# Nanobody variants against a bacterial YcfA family protein

Target, a bacterial YcfA family protein: MPKLPQISGWKIVKLLQKEGWILVSQKGSHVKLSKDLGLGKTLVIVPQHKVLKKGTLSNILKTSNLKI

Starting nanobody, numbered sequentially along its chain: EVQLVESGGGLVKPGGSLRLSCAASGFILEDYDNFWFRQAPGKEREFVSAINIFGRTKYADSVKGRFTISRDNAKNSLYLQMNSLRAEDTAVYYCVTWRVDPYGSPKYWGQGTLVTVSS

Structure prediction before any mutation:
Amino acid sequence: MPKLPQISGWKIVKLLQKEGWILVSQKGSHVKLSKDLGLGKTLVIVPQHKVLKKGTLSNILKTSNLKI
Amino acid sequence: EVQLVESGGGLVKPGGSLRLSCAASGFILEDYDNFWFRQAPGKEREFVSAINIFGRTKYADSVKGRFTISRDNAKNSLYLQMNSLRAEDTAVYYCVTWRVDPYGSPKYWGQGTLVTVSS
């Protein structure tokens, strides 16, 4: 049973920023952030939707290691 | 109205230091992510450093260990301390602020301040 919440793209961006991710750019609804995770830069792209699709949210959480 | 005014640029010898300042007016700087970008002659504008709304910082690899970004919220000002300057640091430095929200947000750019590192 999935435990992924219904969450907006802009709330995910705020959570990422709190964990040290830095805004890089925005193209339309897609916001790019970066963080140096020791082995090199890691990038994540977050669509600014009211509710992120489960697959999109899952990929963002896995890439960023964000705990929600 | 909304303004970002950079200062502190100038001519400095290699190995020297400069402190750039960016005074913001018409808005509260700490409500936005704040950046330093630079543009050398004939080159594309490049990222130098950032400090986000939570105070977390990031630096371009070329400046890590030499440059320090800081923000003084009481003075509504952003700073870049540049140490161990090199010829390749020669550029116009821009103060930039920006945030993301569901409806978009404008970026604010300063006029730039010239830093020349030369013997």

All structures and binding effects here are computed, and none has been tested experimentally.

## 1. W98N

W98N replaces the nanobody's CDR3 tryptophan, which lies against target Leu23, Ser25 and Gln26. According to the structural model, the mutation greatly decreases binding, so the starting design remains the parent sequence. The variant has no reliable placement. In this background, a small polar side chain probably covers too little of the target's strand.

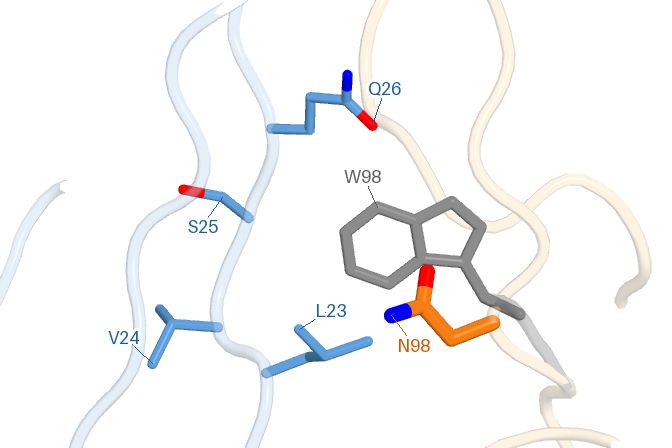
W98N superimposed on the parent's pose, with the old side chain gray, the new one orange, and target Leu23, Val24, Ser25 and Gln26 blue. These views use one predicted model apiece and draw its polar contacts as dashes; the description keeps to bonds found in a majority of the models.

## 2. F54D

F54D changes a CDR2 phenylalanine resting on Gln17 and Lys18 of the target's helix. Checked in silico, it looks like a major downgrade and is dropped. Its contacts are uncertain, but a negative charge near the target lysine apparently cannot replace the ring's packing.

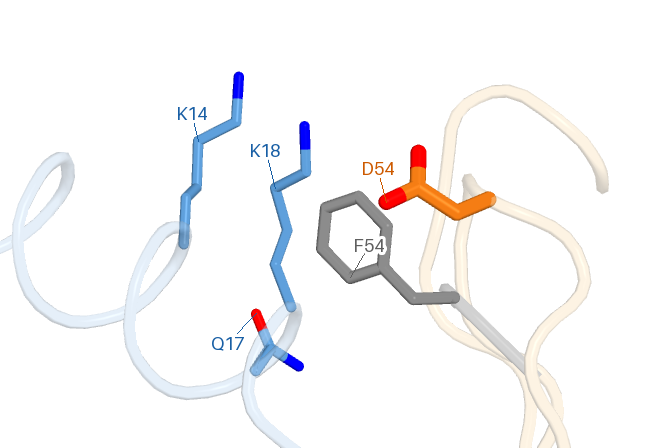
F54D with target Lys14, Gln17 and Lys18.

## 3. R99Y

R99Y replaces a CDR3 arginine that only grazes target Leu23. The variant is predicted to bind far less tightly than the parent sequence and is set aside. No dependable pose emerges, and the arginine's slight contact does not explain the loss.

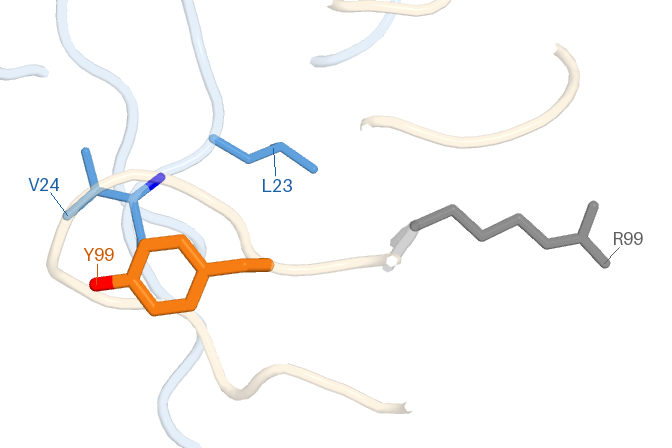
R99Y superimposed on the parent's pose, with target Leu23 and Val24.

## 4. A50F

A50F enlarges a CDR2 alanine that just reaches target Ile22. The model predicts a large decrease in binding, so alanine stays. The variant cannot be placed with confidence; there may be too little room for a ring here.

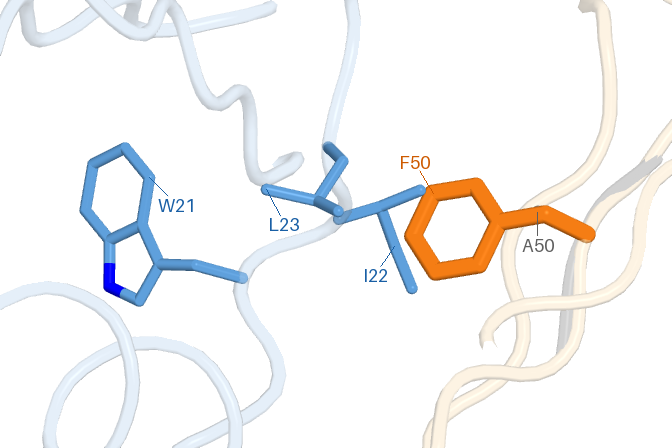
A50F superimposed on the parent's pose, with target Trp21, Ile22 and Leu23.

## 5. R56Q

R56Q changes a CDR2 arginine that touches target Gly20 and hydrogen-bonds to the backbone of target Lys18. In silico this looks like a downgrade, and it is not kept. The new geometry is uncertain, but glutamine may fit the end of the helix less well.

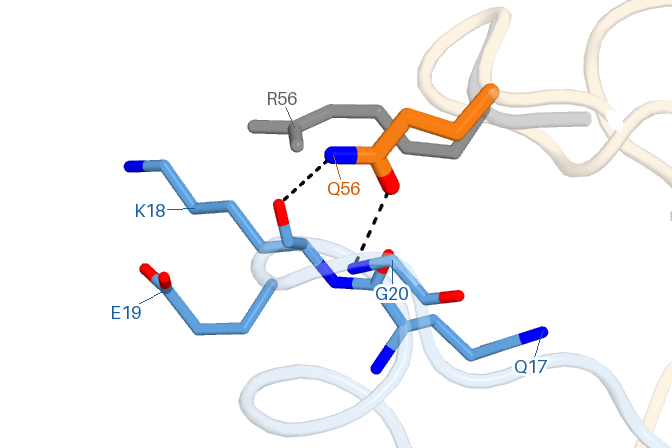
R56Q with target Gln17, Lys18, Glu19 and Gly20.

## 6. W98L

W98L puts leucine in place of the tryptophan covering target Leu23, Ser25 and Gln26. The modeled complex is much weaker than the parent's, and the mutation is dropped. There is no trustworthy pose, suggesting that a smaller hydrophobic group is insufficient with the rest of this interface as it stands.

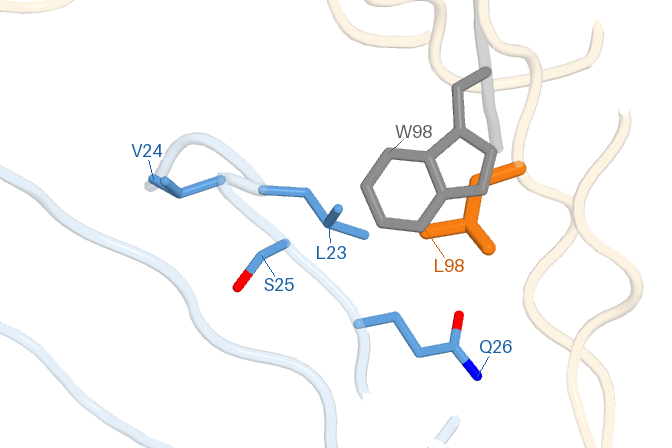
W98L with target Leu23, Val24, Ser25 and Gln26.

## 7. F54W

F54W enlarges the ring lying on target Gln17 and Lys18. According to the model, binding falls sharply, so phenylalanine stays. The new contacts are unresolved, but tryptophan may be too bulky for this spot on the helix.

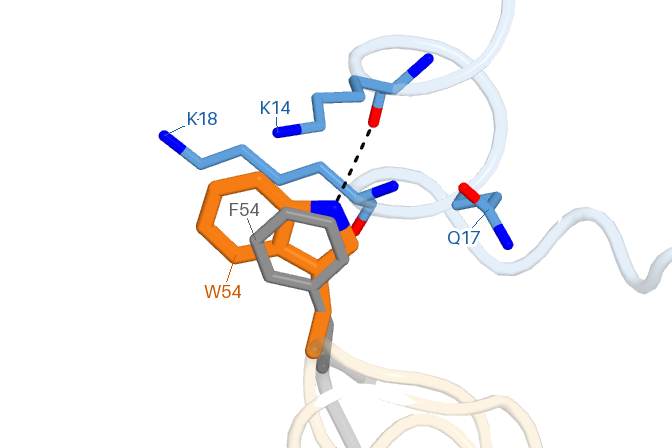
F54W with target Lys14, Gln17 and Lys18.

## 8. K58Y

K58Y replaces a CDR2 lysine that touches target Ile22 and sits near the like charge of target Lys41. Checked in silico, it looks like an upgrade and enters the parent sequence.

Tyr58 hydrogen-bonds to the backbone of target Gly20 and lies against target Gly20, Ile22 and Leu37. Nanobody Phe35 gains contact with target Ile22. Meanwhile, nanobody Asp33 loses target Leu23, and nanobody Asn52 loses both target Ile22 and its bond to the target's Trp21 backbone. Relief of charge repulsion, together with the added packing, probably outweighs these losses.

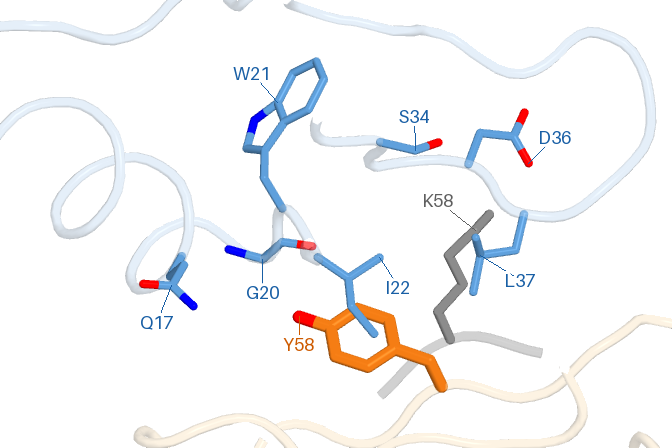
K58Y with target Gly20, Ile22, Leu37 and their neighbors.

## 9. R99L

R99L changes nanobody Arg99, which now has no consistent target contact. The variant is predicted to bind far less tightly than the parent sequence and is discarded. It has no reliable pose, and contacts offer no explanation. Since tyrosine also fares badly, arginine may support the shape of CDR3.

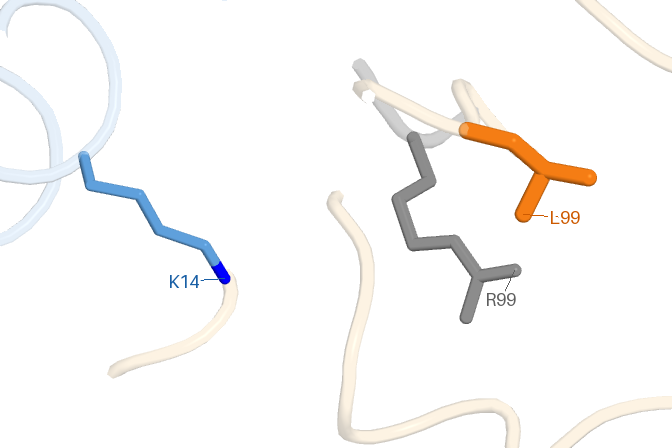
R99L with target Lys14.

## 10. D33L

D33L replaces the CDR1 aspartate that hydrogen-bonds to target Gln17. The structural model indicates much weaker binding, so aspartate stays. The variant's position is uncertain, but leucine cannot make that bond, which plausibly contributes to the loss.

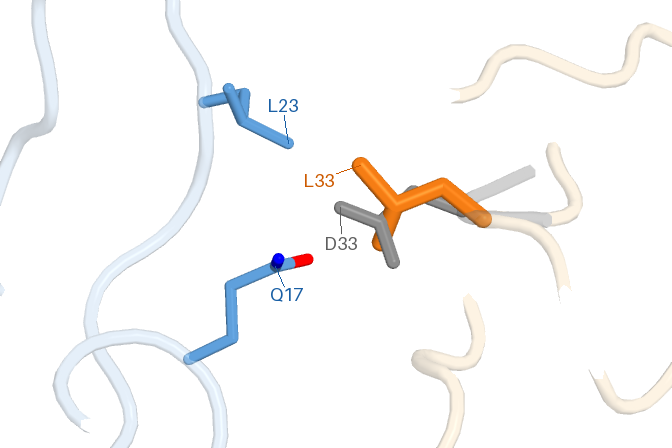
D33L with target Gln17 and Leu23.

## 11. V100W

V100W changes a CDR3 valine that sits among target Leu23, Val31 and Gln48 and bonds through its backbone to target Trp10. In silico it looks like a severe downgrade and is dropped. No convincing pose results, perhaps because tryptophan overfills a space suited to valine.

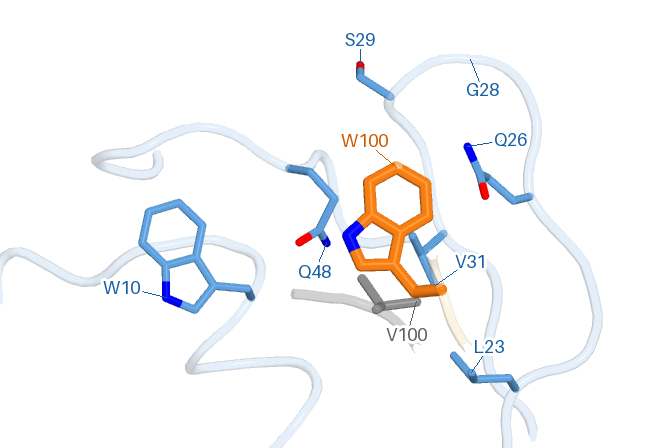
V100W with target Trp10, Leu23, Val31, Gln48 and their neighbors.

## 12. W98L

This step applies W98L to the parent carrying K58Y, where the tryptophan spans target Leu23 through Gln26. The variant is predicted to bind about as tightly as the parent sequence, which stays unchanged.

Leu98 reaches only target Leu23 and Val24. Nanobody Pro102 and Ser105 lose target Trp10 and Gln26, respectively. However, nanobody Asp33 touches target Leu23 and bonds to its backbone, and nanobody Asn52 regains the target's Trp21 backbone, which may compensate. The contrast with step 6 suggests that K58Y makes the interface less dependent on tryptophan.

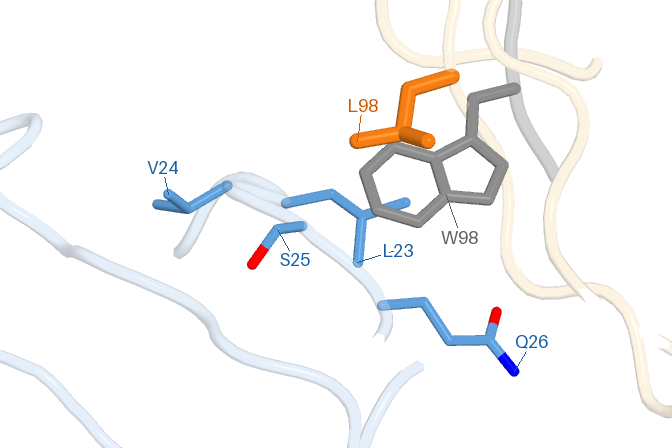
W98L with target Leu23, Val24, Ser25 and Gln26.

## 13. R56H

R56H replaces an arginine that, in this parent, touches only target Gly20. According to the model, the mutation increases binding, and it is carried forward with K58Y.

His56 keeps that contact and hydrogen-bonds to the backbone of target Lys18. Nanobody Asp33 and Asn52 gain the same contacts as in step 12. The compact ring may present its hydrogen-bonding group better than flexible arginine or glutamine does.

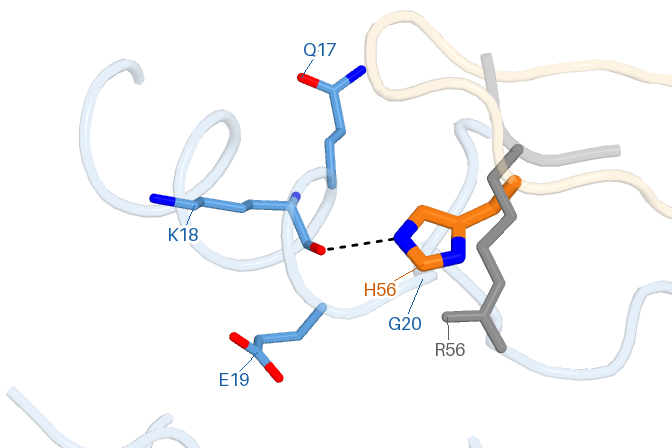
R56H with target Gln17, Lys18, Glu19 and Gly20.

## 14. Y58S/P102K

Y58S/P102K changes both the tyrosine contacting target Gly20, Ile22 and Leu37 and the CDR3 proline resting on target Trp10. Checked in silico, the pair looks like an upgrade, and both join the parent sequence.

Ser58 still touches target Ile22 and hydrogen-bonds to target Lys41, while Lys102 stays against target Trp10. Nanobody Asp33 and Phe35 lose target Ile22, and Asp33 loses its bond to the target's Leu23 backbone. Serine may help by making a partner of the once-repulsive lysine, but neither mutation is tested alone.

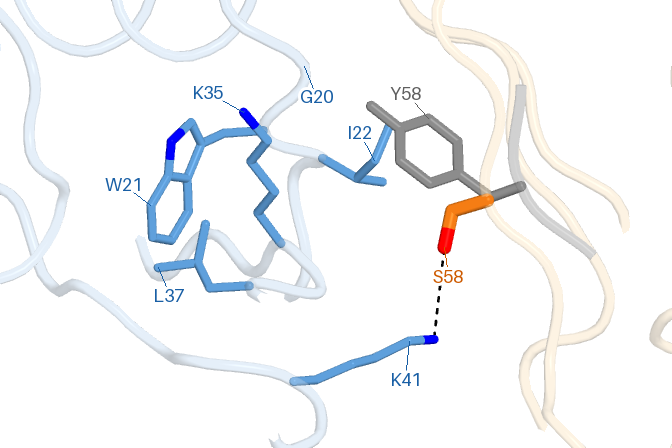
Y58S with target Gly20, Ile22, Leu37, Lys41 and their neighbors.

## 15. F54Y

F54Y adds a hydroxyl to the ring now covering target Lys14, Gln17 and Lys18. The modeled complex is about as tight as the parent's, so phenylalanine is retained. Tyr54 keeps target Gln17 and Lys18. The backbone of nanobody Val100 gains a bond to target Lys14, while nanobody Ser58 loses its bond to target Lys41. Either six-membered ring seems to suit the helix.

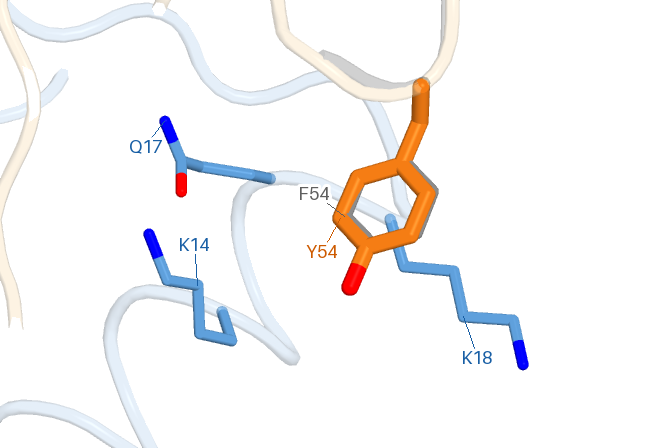
F54Y with target Lys14, Gln17 and Lys18.

## 16. D33Q/W98T

D33Q/W98T replaces the aspartate contacting target Gln17 and Leu23 and the tryptophan spanning target Leu23 through Gln26. The model predicts decreased binding, and neither is kept. Gln33 touches target Ile22 and Leu23 and bonds to the latter's backbone instead of Gln17, while Thr98 merely brushes Leu23. Reduced strand coverage, the missing Gln17 bond or both could be responsible.

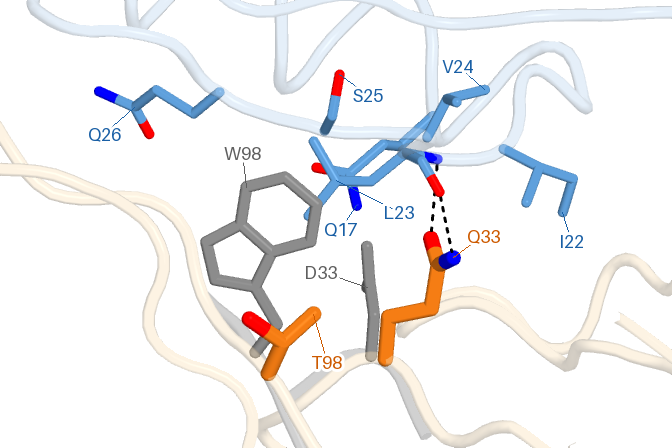
D33Q/W98T with target Gln17 and Ile22 through Gln26.

## 17. D33T/F54N

D33T/F54N changes that same aspartate and the phenylalanine on target Lys14, Gln17 and Lys18. In silico the pair looks like a large downgrade and is dropped.

Thr33 keeps the bond to target Gln17 but loses Leu23. Asn54 touches target Lys18 and bonds to the backbones of Gln17 and Lys18, while nanobody His56 loses its own bond there. The new hydrogen bonds apparently do not repay the lost packing, though the two mutations' effects cannot be separated.

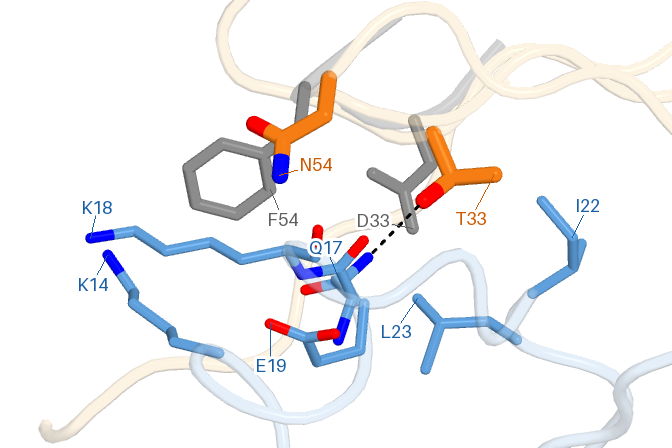
D33T/F54N with target Lys14, Gln17, Lys18, Leu23 and their neighbors.

## 18. K102Y

K102Y replaces the lysine lying against target Trp10. The variant is expected to bind about as tightly as the parent sequence, so lysine stays. Tyr102 meets the same tryptophan, suggesting that this contact does not require a positive charge.

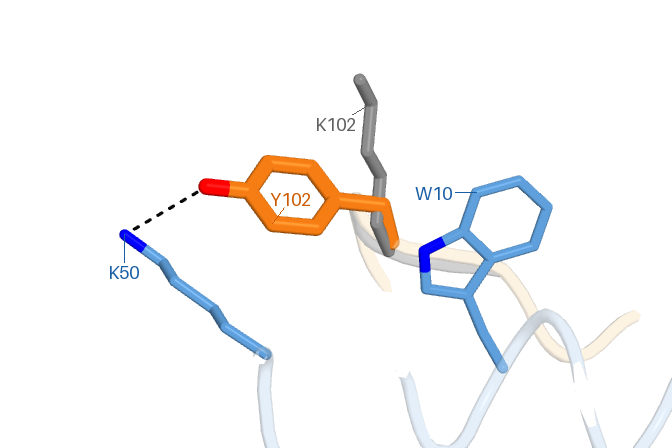
K102Y with target Trp10 and Lys50.

## 19. Y59T/W98Y

Y59T/W98Y changes a CDR2 tyrosine whose backbone bonds to target Lys41, along with the tryptophan on target Leu23 through Gln26. According to the model, binding decreases, and the pair is not adopted.

Thr59 hardly reaches target Lys41. Tyr98 touches target Leu23 and Gln26 and bonds to the latter, but misses Val24 and Ser25. Nanobody Asp33, Val100 and Ser105 lose target Leu23, Gln48 and Gln26, respectively. The sparser interface probably explains the decline, and either mutation may contribute.

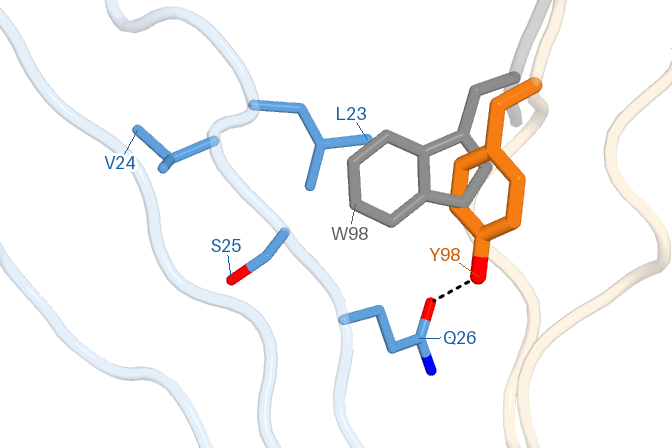
W98Y with target Leu23, Val24, Ser25 and Gln26.

## Best design and what the predictions favor

The best design comes from step 14 and carries R56H/K58S/P102K relative to the start. It is predicted to bind far better than the starting nanobody, with a confidently modeled interface.

Its sequence: EVQLVESGGGLVKPGGSLRLSCAASGFILEDYDNFWFRQAPGKEREFVSAINIFGHTSYADSVKGRFTISRDNAKNSLYLQMNSLRAEDTAVYYCVTWRVDKYGSPKYWGQGTLVTVSS

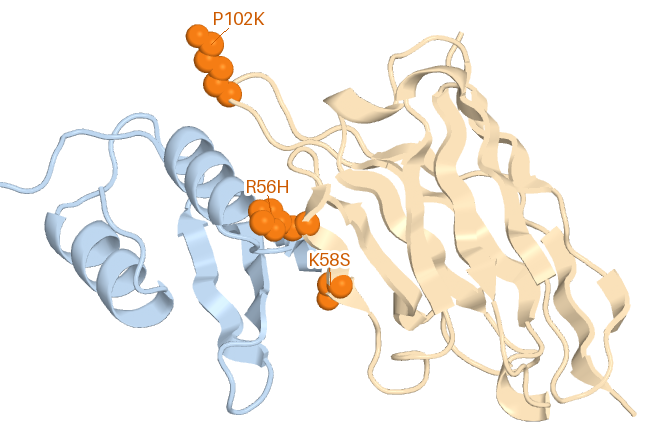
The whole final complex, with the target pale blue, the nanobody pale orange, and side chains that differ from the start as orange spheres.

Along the target's helix, the predictions favor phenylalanine or tyrosine at nanobody position 54, histidine at 56 to reach the target's Lys18 backbone, and aspartate at 33 to bond with target Gln17. Near target Lys41, they favor a neutral, hydroxyl-bearing residue at position 58 over lysine.

On the target's strands, nanobody Trp98 gives broad coverage, with leucine matching it only in the K58Y background, and compact Val100 fits beside target Leu23 and Val31. Nanobody position 102 accepts lysine or tyrosine against target Trp10. The hydrogen bonds of nanobody Asn52 and Ser105, and the salt bridge from nanobody Lys64 to target Asp36, are also part of the interface but are not probed by mutation.

In the nanobody, the predictions disfavor phenylalanine at 50, tryptophan at 54 or 100, leucine at 33 and small polar replacements for the rings at 54 and 98. They also favor keeping Arg99, although it makes almost no contact with the target.